The target is the bacterial ribonuclease VapC.

Target sequence: MKPPAFIDTSHIIALVDTDDEYHALANLAGEALTGKMVTTEAVLIEFGNALSKAKYKQLAFDTIADLRNDPNIEIAPVDISLIDRALAMFGSYQDKDWSLTDCISFVVMRERGLAEALTADHHFEQAGFRAILRDLKNQNLHS

Starting minibinder sequence: MLTEEERKKSRKKSHKIMLKFYKENRPNFDLDDDKDFQEYMSKASKVLKKENPKILALQFLAVVILLLDEDLLEEVIKKNQ

Predicted structure:
Amino acid sequence: MKPPAFIDTSHIIALVDTDDEYHALANLAGEALTGKMVTTEAVLIEFGNALSKAKYKQLAFDTIADLRNDPNIEIAPVDISLIDRALAMFGSYQDKDWSLTDCISFVVMRERGLAEALTADHHFEQAGFRAILRDLKNQNLHS
Amino acid sequence: MLTEEERKKSRKKSHKIMLKFYKENRPNFDLDDDKDFQEYMSKASKVLKKENPKILALQFLAVVILLLDEDLLEEVIKKNQ
Repeated sequence: MKPPAFIDTSHIIALVDTDDEYHALANLAGEALTGKMVTTEAVLIEFGNALSKAKYKQLAFDTIADLRNDPNIEIAPVDISLIDRALAMFGSYQDKDWSLTDCISFVVMRERGLAEALTADHHFEQAGFRAILRDLKNQNLHS
Repeated sequence: MLTEEERKKSRKKSHKIMLKFYKENRPNFDLDDDKDFQEYMSKASKVLKKENPKILALQFLAVVILLLDEDLLEEVIKKNQ
């Protein structure tokens, strides 16, 4: 059985922003994945902050509710123990532009043995994970 | 878990639902007005969930956002004729 894919904020943003470079690839990648997926409460917070204009608040609220209610998506809680482990990573890689949310994601992925993320963010590649949207973009350039 | 054919069928069904919603409702809303925008999107979301209640969260989001990409929506309308 294939391990779950991790859902990163950039994937969800690519879905909602029709002008996003990865908009079409995010739609394609979501249709191709049939297994379970994992994300974190920090990703949901980051997405909600990105869509904080009043016009988009209902869309953000509904999207977060749908993600939380989807039986194929696990939302990892962000407790103080996870934050401490993420901060340790954040402080150790001072030459990387990894956000604290990135570090929370990387800790969850390592601890759960996840190898792939729905993301357009090259930081996931730097951390040793497959960035599905970036791989699809590269494959389209060779096709 | 849905098969590839079931996902394709669900996607086509969802597109048909949103095209019908667009034709019936778009003229009644000014999407530059925030209250109208919110009502339009809320109404669309309710219709789609009612007609395709097993739709996956990321697919639901993608299909509802189609209503905001009117150039792509017009292309989808042309292909479905």

All structures and effects described here are model predictions, and none has been tested in an experiment.

## Design 1

With p.Lys49Thr + p.Leu61Gln + p.Ala62Leu, the modelled interaction gets much weaker than that of the starting binder, which remains the baseline (the best design so far). Binder Lys49 normally forms a salt bridge with target Asp66, and binder Leu61 rests against target Leu15, Val16 and Thr63. Losing the charge and making a hydrophobic contact polar could both be costly, as could enlarging position 62. The variant cannot be placed reliably, so its contacts are unknown.

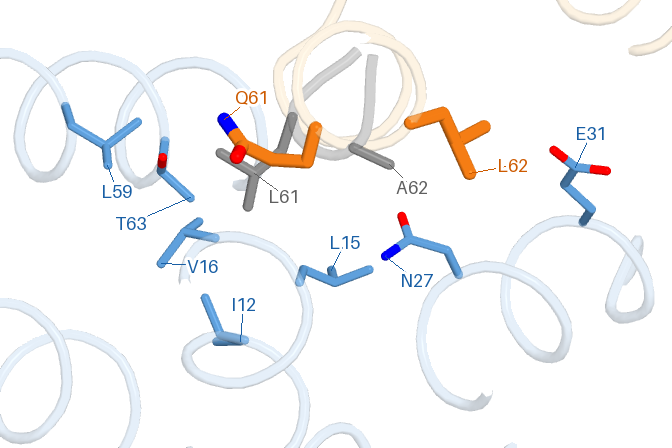
Binder p.Leu61Gln + p.Ala62Leu near target Leu15, Val16, Asn27 and Thr63, with old side chains gray, new ones orange and target residues blue. Here and below, any dashes link polar atoms that lie close in one sampled model; the text follows the consensus of the predictions, so the two can differ.

## Design 2

The combination p.Leu31Arg + p.Leu58Val + p.Ala62Trp greatly weakens the modelled interaction. In the baseline, Leu58 on binder helix 3 nestles among target Ile7, Leu15, Met37 and Leu67. Valine may be too short for this hydrophobic pocket, while tryptophan may crowd the spot where binder Ala62 grazes target Leu15 and Asn27. Binder Arg31 also puts positive charge near target Lys55. No dependable binding geometry emerges to separate these possibilities.

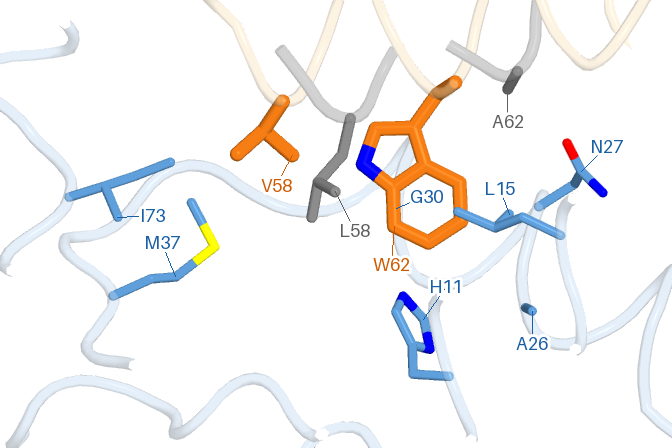
Binder p.Leu58Val + p.Ala62Trp beside target His11, Leu15, Asn27 and Met37.

## Design 3

After p.Leu2Ala + p.Leu31Ala + p.Asp34Glu, the predicted interaction is far weaker, and the binder's placement is uncertain. In the baseline, binder Asp34 lies against target Lys55, binder Leu31 only brushes it, and binder Leu2 has no consistent partner. Since glutamate keeps aspartate's charge, these contacts do not explain so large a loss.

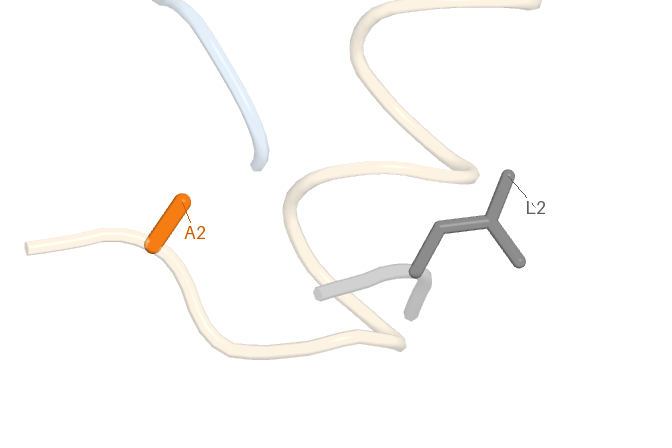
Binder p.Leu2Ala overlaid on the baseline pose, with no target residue near enough to draw.

## Design 4

With p.Ser45Arg + p.Val76Met + p.Lys79Arg, the modelled interaction gets stronger, and this design becomes the baseline. None of the replaced residues consistently touches the target. Now Arg45 on binder helix 2 forms salt bridges with target Asp62 and Asp66, an acidic patch suited to its long, positive side chain. On binder helix 4, Met76 meets target Leu28 and Glu31, and Arg79 also leans on that leucine. Binder Gln38 gains a hydrogen bond to the backbone of target Lys55. The broader interface probably helps, but no single mutation can take the credit.

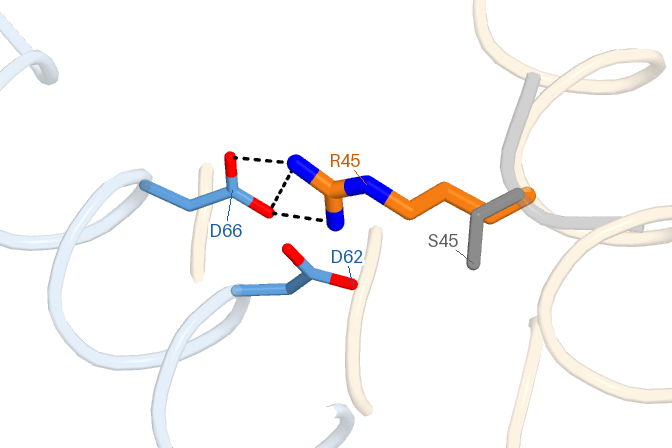
Binder p.Ser45Arg with target Asp62 and Asp66.

## Design 5

Introducing p.Leu58Gln + p.Leu61His + p.Leu72Tyr leaves the modelled interaction much weaker, without a credible docked arrangement. In the baseline, binder Leu58 touches target Ile7, Met37 and Leu67, and binder Leu61 covers target Leu15, Val16 and Thr63. Polar replacements would shed water here with few hydrogen-bond partners in return. Tyrosine may also fit poorly where binder Leu72 meets target Ala24 and Asn27.

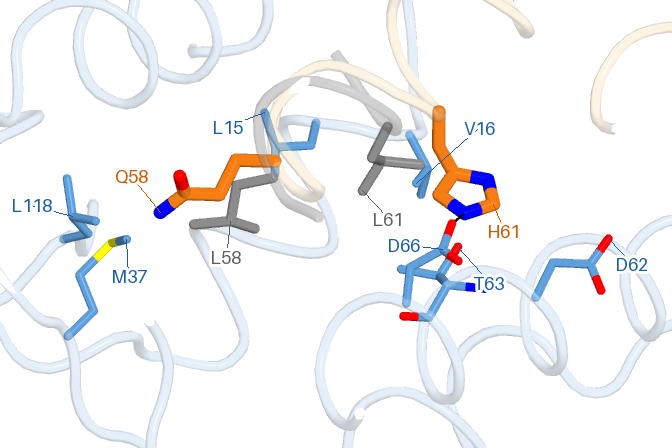
Binder p.Leu58Gln + p.Leu61His near target Leu15, Val16, Met37 and Thr63.

## Design 6

For p.Gln59Met + p.Ile65Thr + p.Asn80Tyr, the prediction is a far weaker interaction. Beforehand, binder Ile65 sits against target Val16, while binder Gln59 and Asn80 only skim target Gly30 and Glu31, respectively. The mutations alter polarity and size together, and without a trustworthy model of the new complex, the contacts cannot identify the cause.

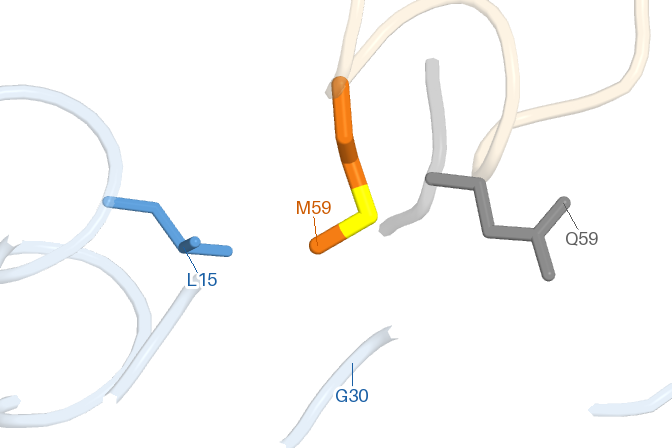
Binder p.Gln59Met overlaid on the baseline pose, beside target Leu15 and Gly30.

## Design 7

The pair p.Leu68Val + p.Arg79Tyr makes the modelled interaction much weaker. Binder Val68 grazes target Thr18 as leucine does, and binder Tyr79 keeps arginine's contact with target Leu28. New contacts even appear, including a salt bridge from binder Arg11 to target Glu31 and a hydrogen bond from binder Asp69 to target His23. The contacts leave this loss unexplained.

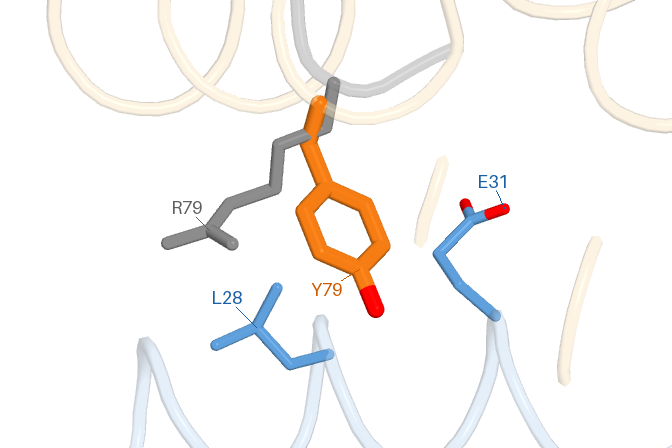
Binder p.Arg79Tyr beside target Leu28 and Glu31.

## Design 8

With p.Asp34Tyr + p.Leu68Phe, the modelled interaction weakens sharply. Binder Tyr34 still lies against target Lys55 but, being neutral, cannot keep the salt bridge that aspartate makes in this baseline. Binder Phe68 loses the light touch on target Thr18, and binder Gln38 loses its hydrogen bond to the backbone of target Ala54. A poorer polar fit around target Lys55 is plausible, though neither mutation is tested alone.

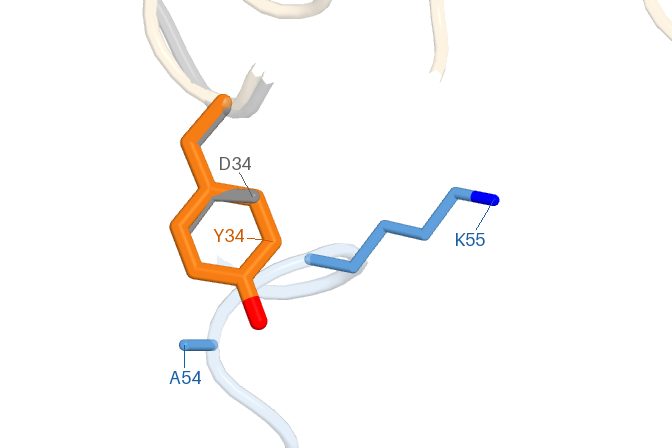
Binder p.Asp34Tyr near target Ala54 and Lys55, with the old binder overlaid on the new pose.

## Design 9

Combining p.Arg45Tyr + p.Leu68His gives a far weaker predicted interaction and no reliable placement. Tyrosine cannot reproduce the salt bridges from binder Arg45 to target Asp62 and Asp66. Because binder Leu68 hardly reaches target Thr18, the missing charge is the more obvious suspect, although histidine may contribute.

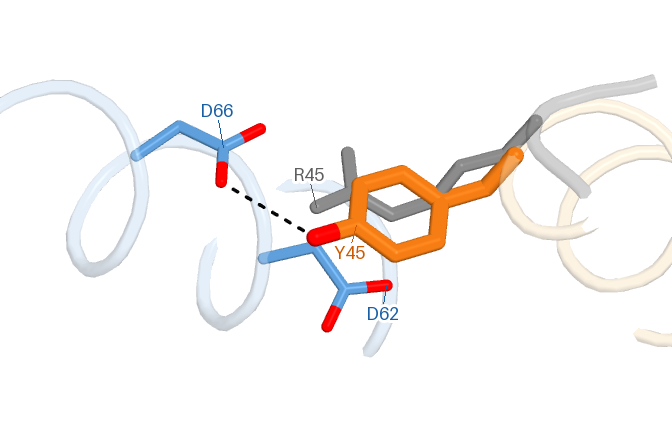
Binder p.Arg45Tyr with target Asp62 and Asp66.

## Design 10

Under p.Ala57Pro + p.Leu72Lys, the modelled interaction gets much weaker. Binder Ala57 fits against target Asp66, Leu67 and Asp70, and its backbone hydrogen-bonds to that last residue. Proline, which has no backbone NH to donate, touches target Asp70 and Ile73 without this bond. Binder Lys72 gives up leucine's contacts with target Ala24 and Asn27, and binder Met76 and Arg79 also lose contacts. Both the missing bond and a loosened helix 4 may matter.

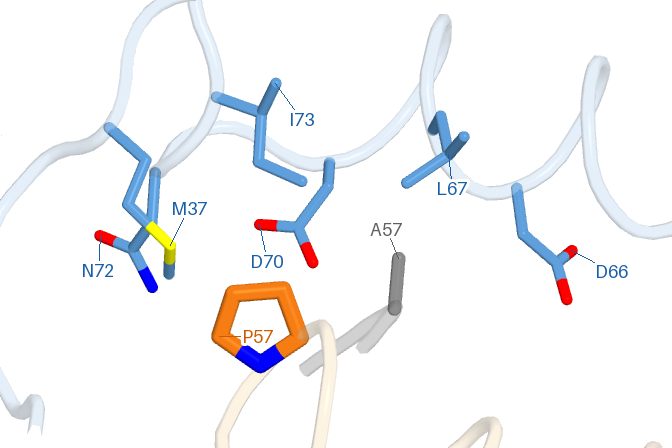
Binder p.Ala57Pro among target Asp66, Leu67, Asp70 and Ile73.

## Design 11

The mutations p.Ile65Leu + p.Leu68Ile weaken the modelled interaction greatly. Binder Leu65 reaches target Leu15 and Leu59 as well as the original partner Val16, and binder Ile68 settles against target Thr18. However, binder Leu61, Met76 and Arg79 lose touch with target Val16, Glu31 and Leu28, respectively. Altered side-chain branching may therefore gain local contacts at the expense of the wider fit.

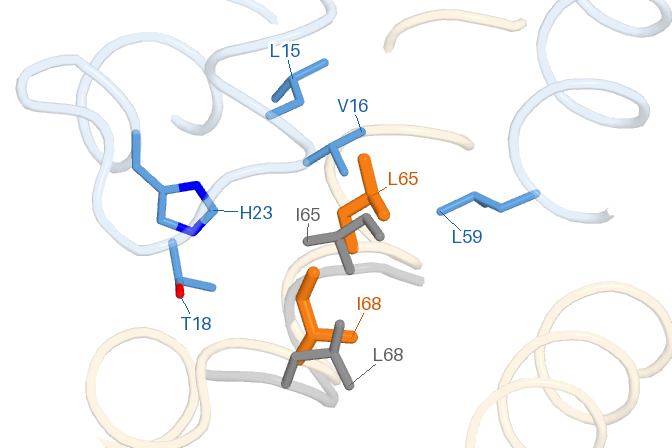
Binder p.Ile65Leu + p.Leu68Ile near target Leu15, Val16, Thr18 and Leu59.

## Design 12

With p.Leu56Arg + p.Leu58Tyr, the predicted interaction is much weaker, and no convincing complex forms in the model. Binder Leu56 is a loop residue that lightly touches target Asp70 and Asn72, whereas binder Leu58 occupies the pocket lined by target Ile7, Met37 and Leu67. Tyrosine may be too bulky and polar there. This fits a pocket that prefers leucine to valine and glutamine too, although each replacement comes with other mutations.

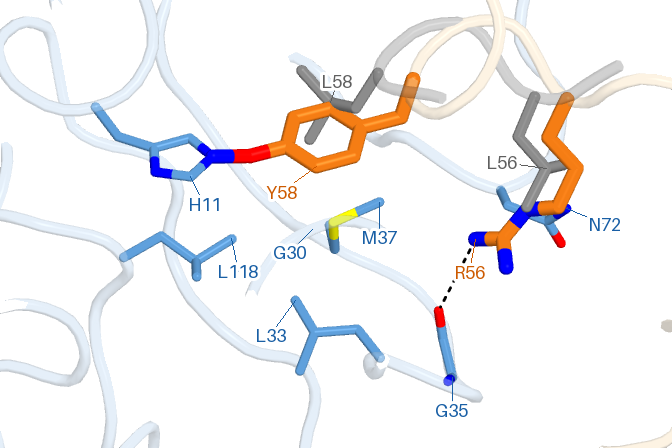
Binder p.Leu56Arg + p.Leu58Tyr near target His11, Leu33, Met37 and Asn72.

## Design 13

On its own, p.Ile65Thr makes the modelled interaction stronger and joins the baseline. Binder Thr65 retains isoleucine's contact with target Val16, adds contact with target Leu15 and hydrogen-bonds to that leucine's backbone. Threonine branches at the same carbon as isoleucine, so it probably preserves the fit while supplying a useful hydroxyl. The loss in design 6 thus appears to require p.Gln59Met, p.Asn80Tyr or both, perhaps acting together with the threonine.

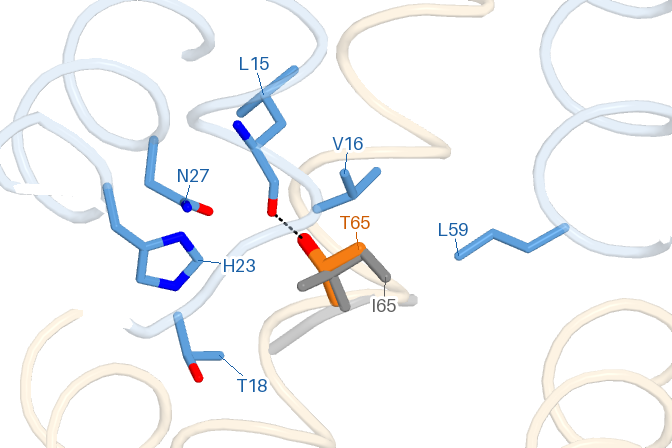
Binder p.Ile65Thr beside target Leu15, Val16 and His23.

## Design 14

Adding p.Arg11Tyr + p.Leu56Met strengthens the modelled interaction, and both mutations are carried forward. On binder helix 1, Arg11 touches target Glu31 and hydrogen-bonds to its backbone. Tyrosine instead lies across target Gly30 and Glu31 and bonds to the backbone of target Asn27. Glycine leaves the helix surface exposed, which may suit a flat ring. Binder Met56 turns a marginal loop contact into packing against target Leu33 and Asn72, and binder Gln59 gains a hydrogen bond to the backbone of target Gly30.

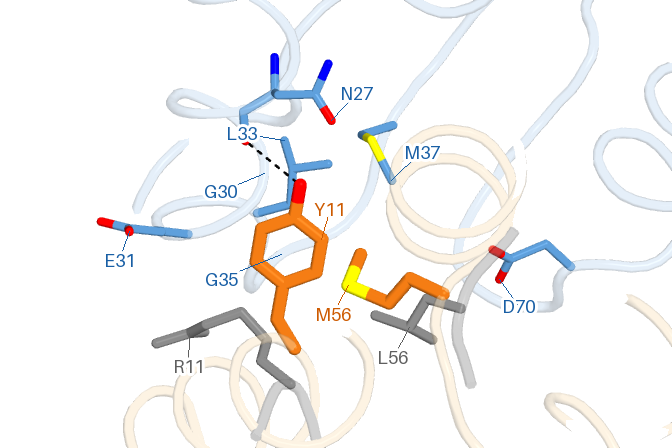
Binder p.Arg11Tyr + p.Leu56Met near target Asn27, Gly30, Glu31 and Leu33.

## Design 15

The reversal p.Tyr11Arg makes the modelled interaction weaker, so the baseline keeps tyrosine. Binder Arg11 returns to the backbone of target Glu31, giving up the bond to target Asn27 and the contact with target Gly30. Binder Met56 and Leu66 also slip away from target Leu33 and Asn27, respectively. This single mutation shows that tyrosine contributes to the prediction, possibly in part by steadying nearby contacts.

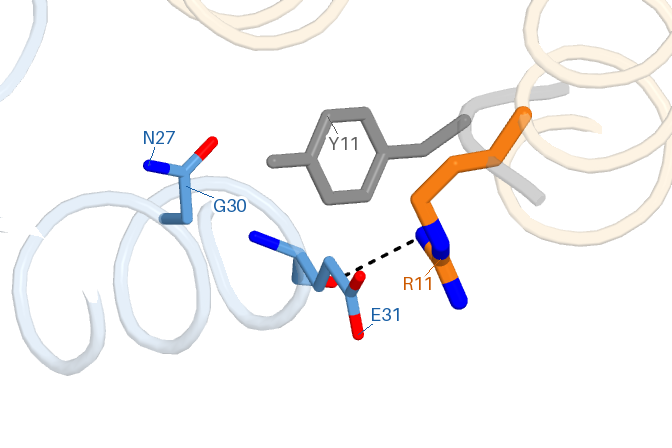
Binder p.Tyr11Arg with target Asn27, Gly30 and Glu31.

## Design 16

With p.Tyr11Arg + p.Met41Leu + p.Ala62Ser, the modelled interaction gets much weaker. Binder Arg11 touches target Glu31 but makes no hydrogen bond to replace tyrosine's. Binder Ser62 exchanges alanine's contact with target Leu15 for a hydrogen bond to target Asn27, while binder position 41 has no persistent partner before or after. Losing tyrosine probably explains only part of the drop, since that costs less on its own.

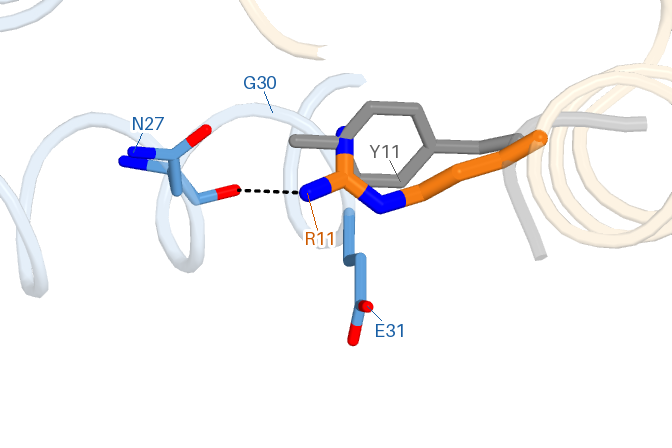
Binder p.Tyr11Arg in this combination, beside target Asn27, Gly30 and Glu31.

## Design 17

Taken alone, p.Ala62Ser leaves the modelled interaction essentially unchanged, and the baseline retains alanine. Binder Ser62 again trades contact with target Leu15 for a hydrogen bond to target Asn27, apparently an even exchange. The extra loss in design 16 therefore points to p.Met41Leu or to an effect of the combination, which the contacts do not explain.

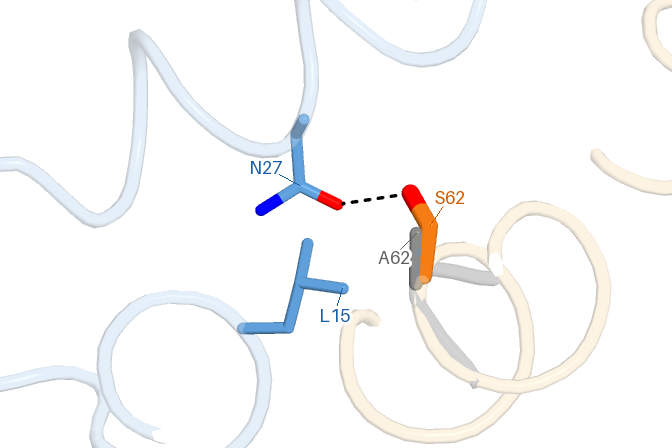
Binder p.Ala62Ser with target Leu15 and Asn27.

## What VapC wants from a binder

The overall best is design 14, whose modelled interaction is far stronger than the starting binder's and whose interface is predicted with confidence. It carries p.Arg11Tyr + p.Ser45Arg + p.Leu56Met + p.Ile65Thr + p.Val76Met + p.Lys79Arg.

Final sequence: MLTEEERKKSYKKSHKIMLKFYKENRPNFDLDDDKDFQEYMSKARKVLKKENPKIMALQFLAVVTLLLDEDLLEEMIKRNQ

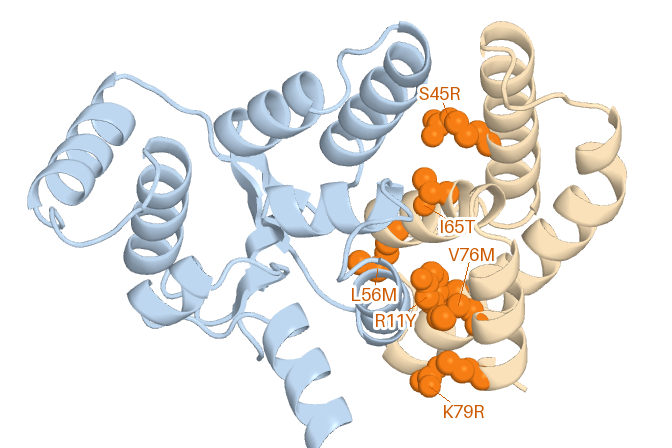
The whole final complex, with the target pale blue, the binder pale orange and side chains that differ from the start as orange spheres.

The predictions favor a closely fitted binder helix 3. Leucine at 58 fills the pocket, now against target Ile7, His11, Leu33 and Leu67, and leucine at 61 covers target Leu15, Val16 and Thr63. Alanine at 57 offers its backbone to target Asp70, position 62 accepts a small alanine or serine, and threonine at 65 bonds to the backbone of target Leu15.

Around this core, they favor positive binder residues, Arg45 and Lys49, facing the acidic patch of target Asp62 and Asp66, with binder Asp34, Phe37 and Gln38 gathered around target Ala54 to Tyr56. Binder Tyr11 suits the surface at target Asn27, Gly30 and Glu31. Hydrophobic side chains complete the edges: binder Met56 against target Leu33 and Asn72, and binder Leu72 and Met76 around target Asn27. Of the retained mutations, only those giving Thr65 and Tyr11 have their benefit isolated.

Designs that resize the core leucines or make them polar, enlarge position 62, put proline at 57, or remove charge at 34, 45 or 49 all fare poorly in the models. So does every design that replaces binder Leu68, despite its slight contact. These warnings come from combined mutations, so they mark risks without establishing the cost of each change.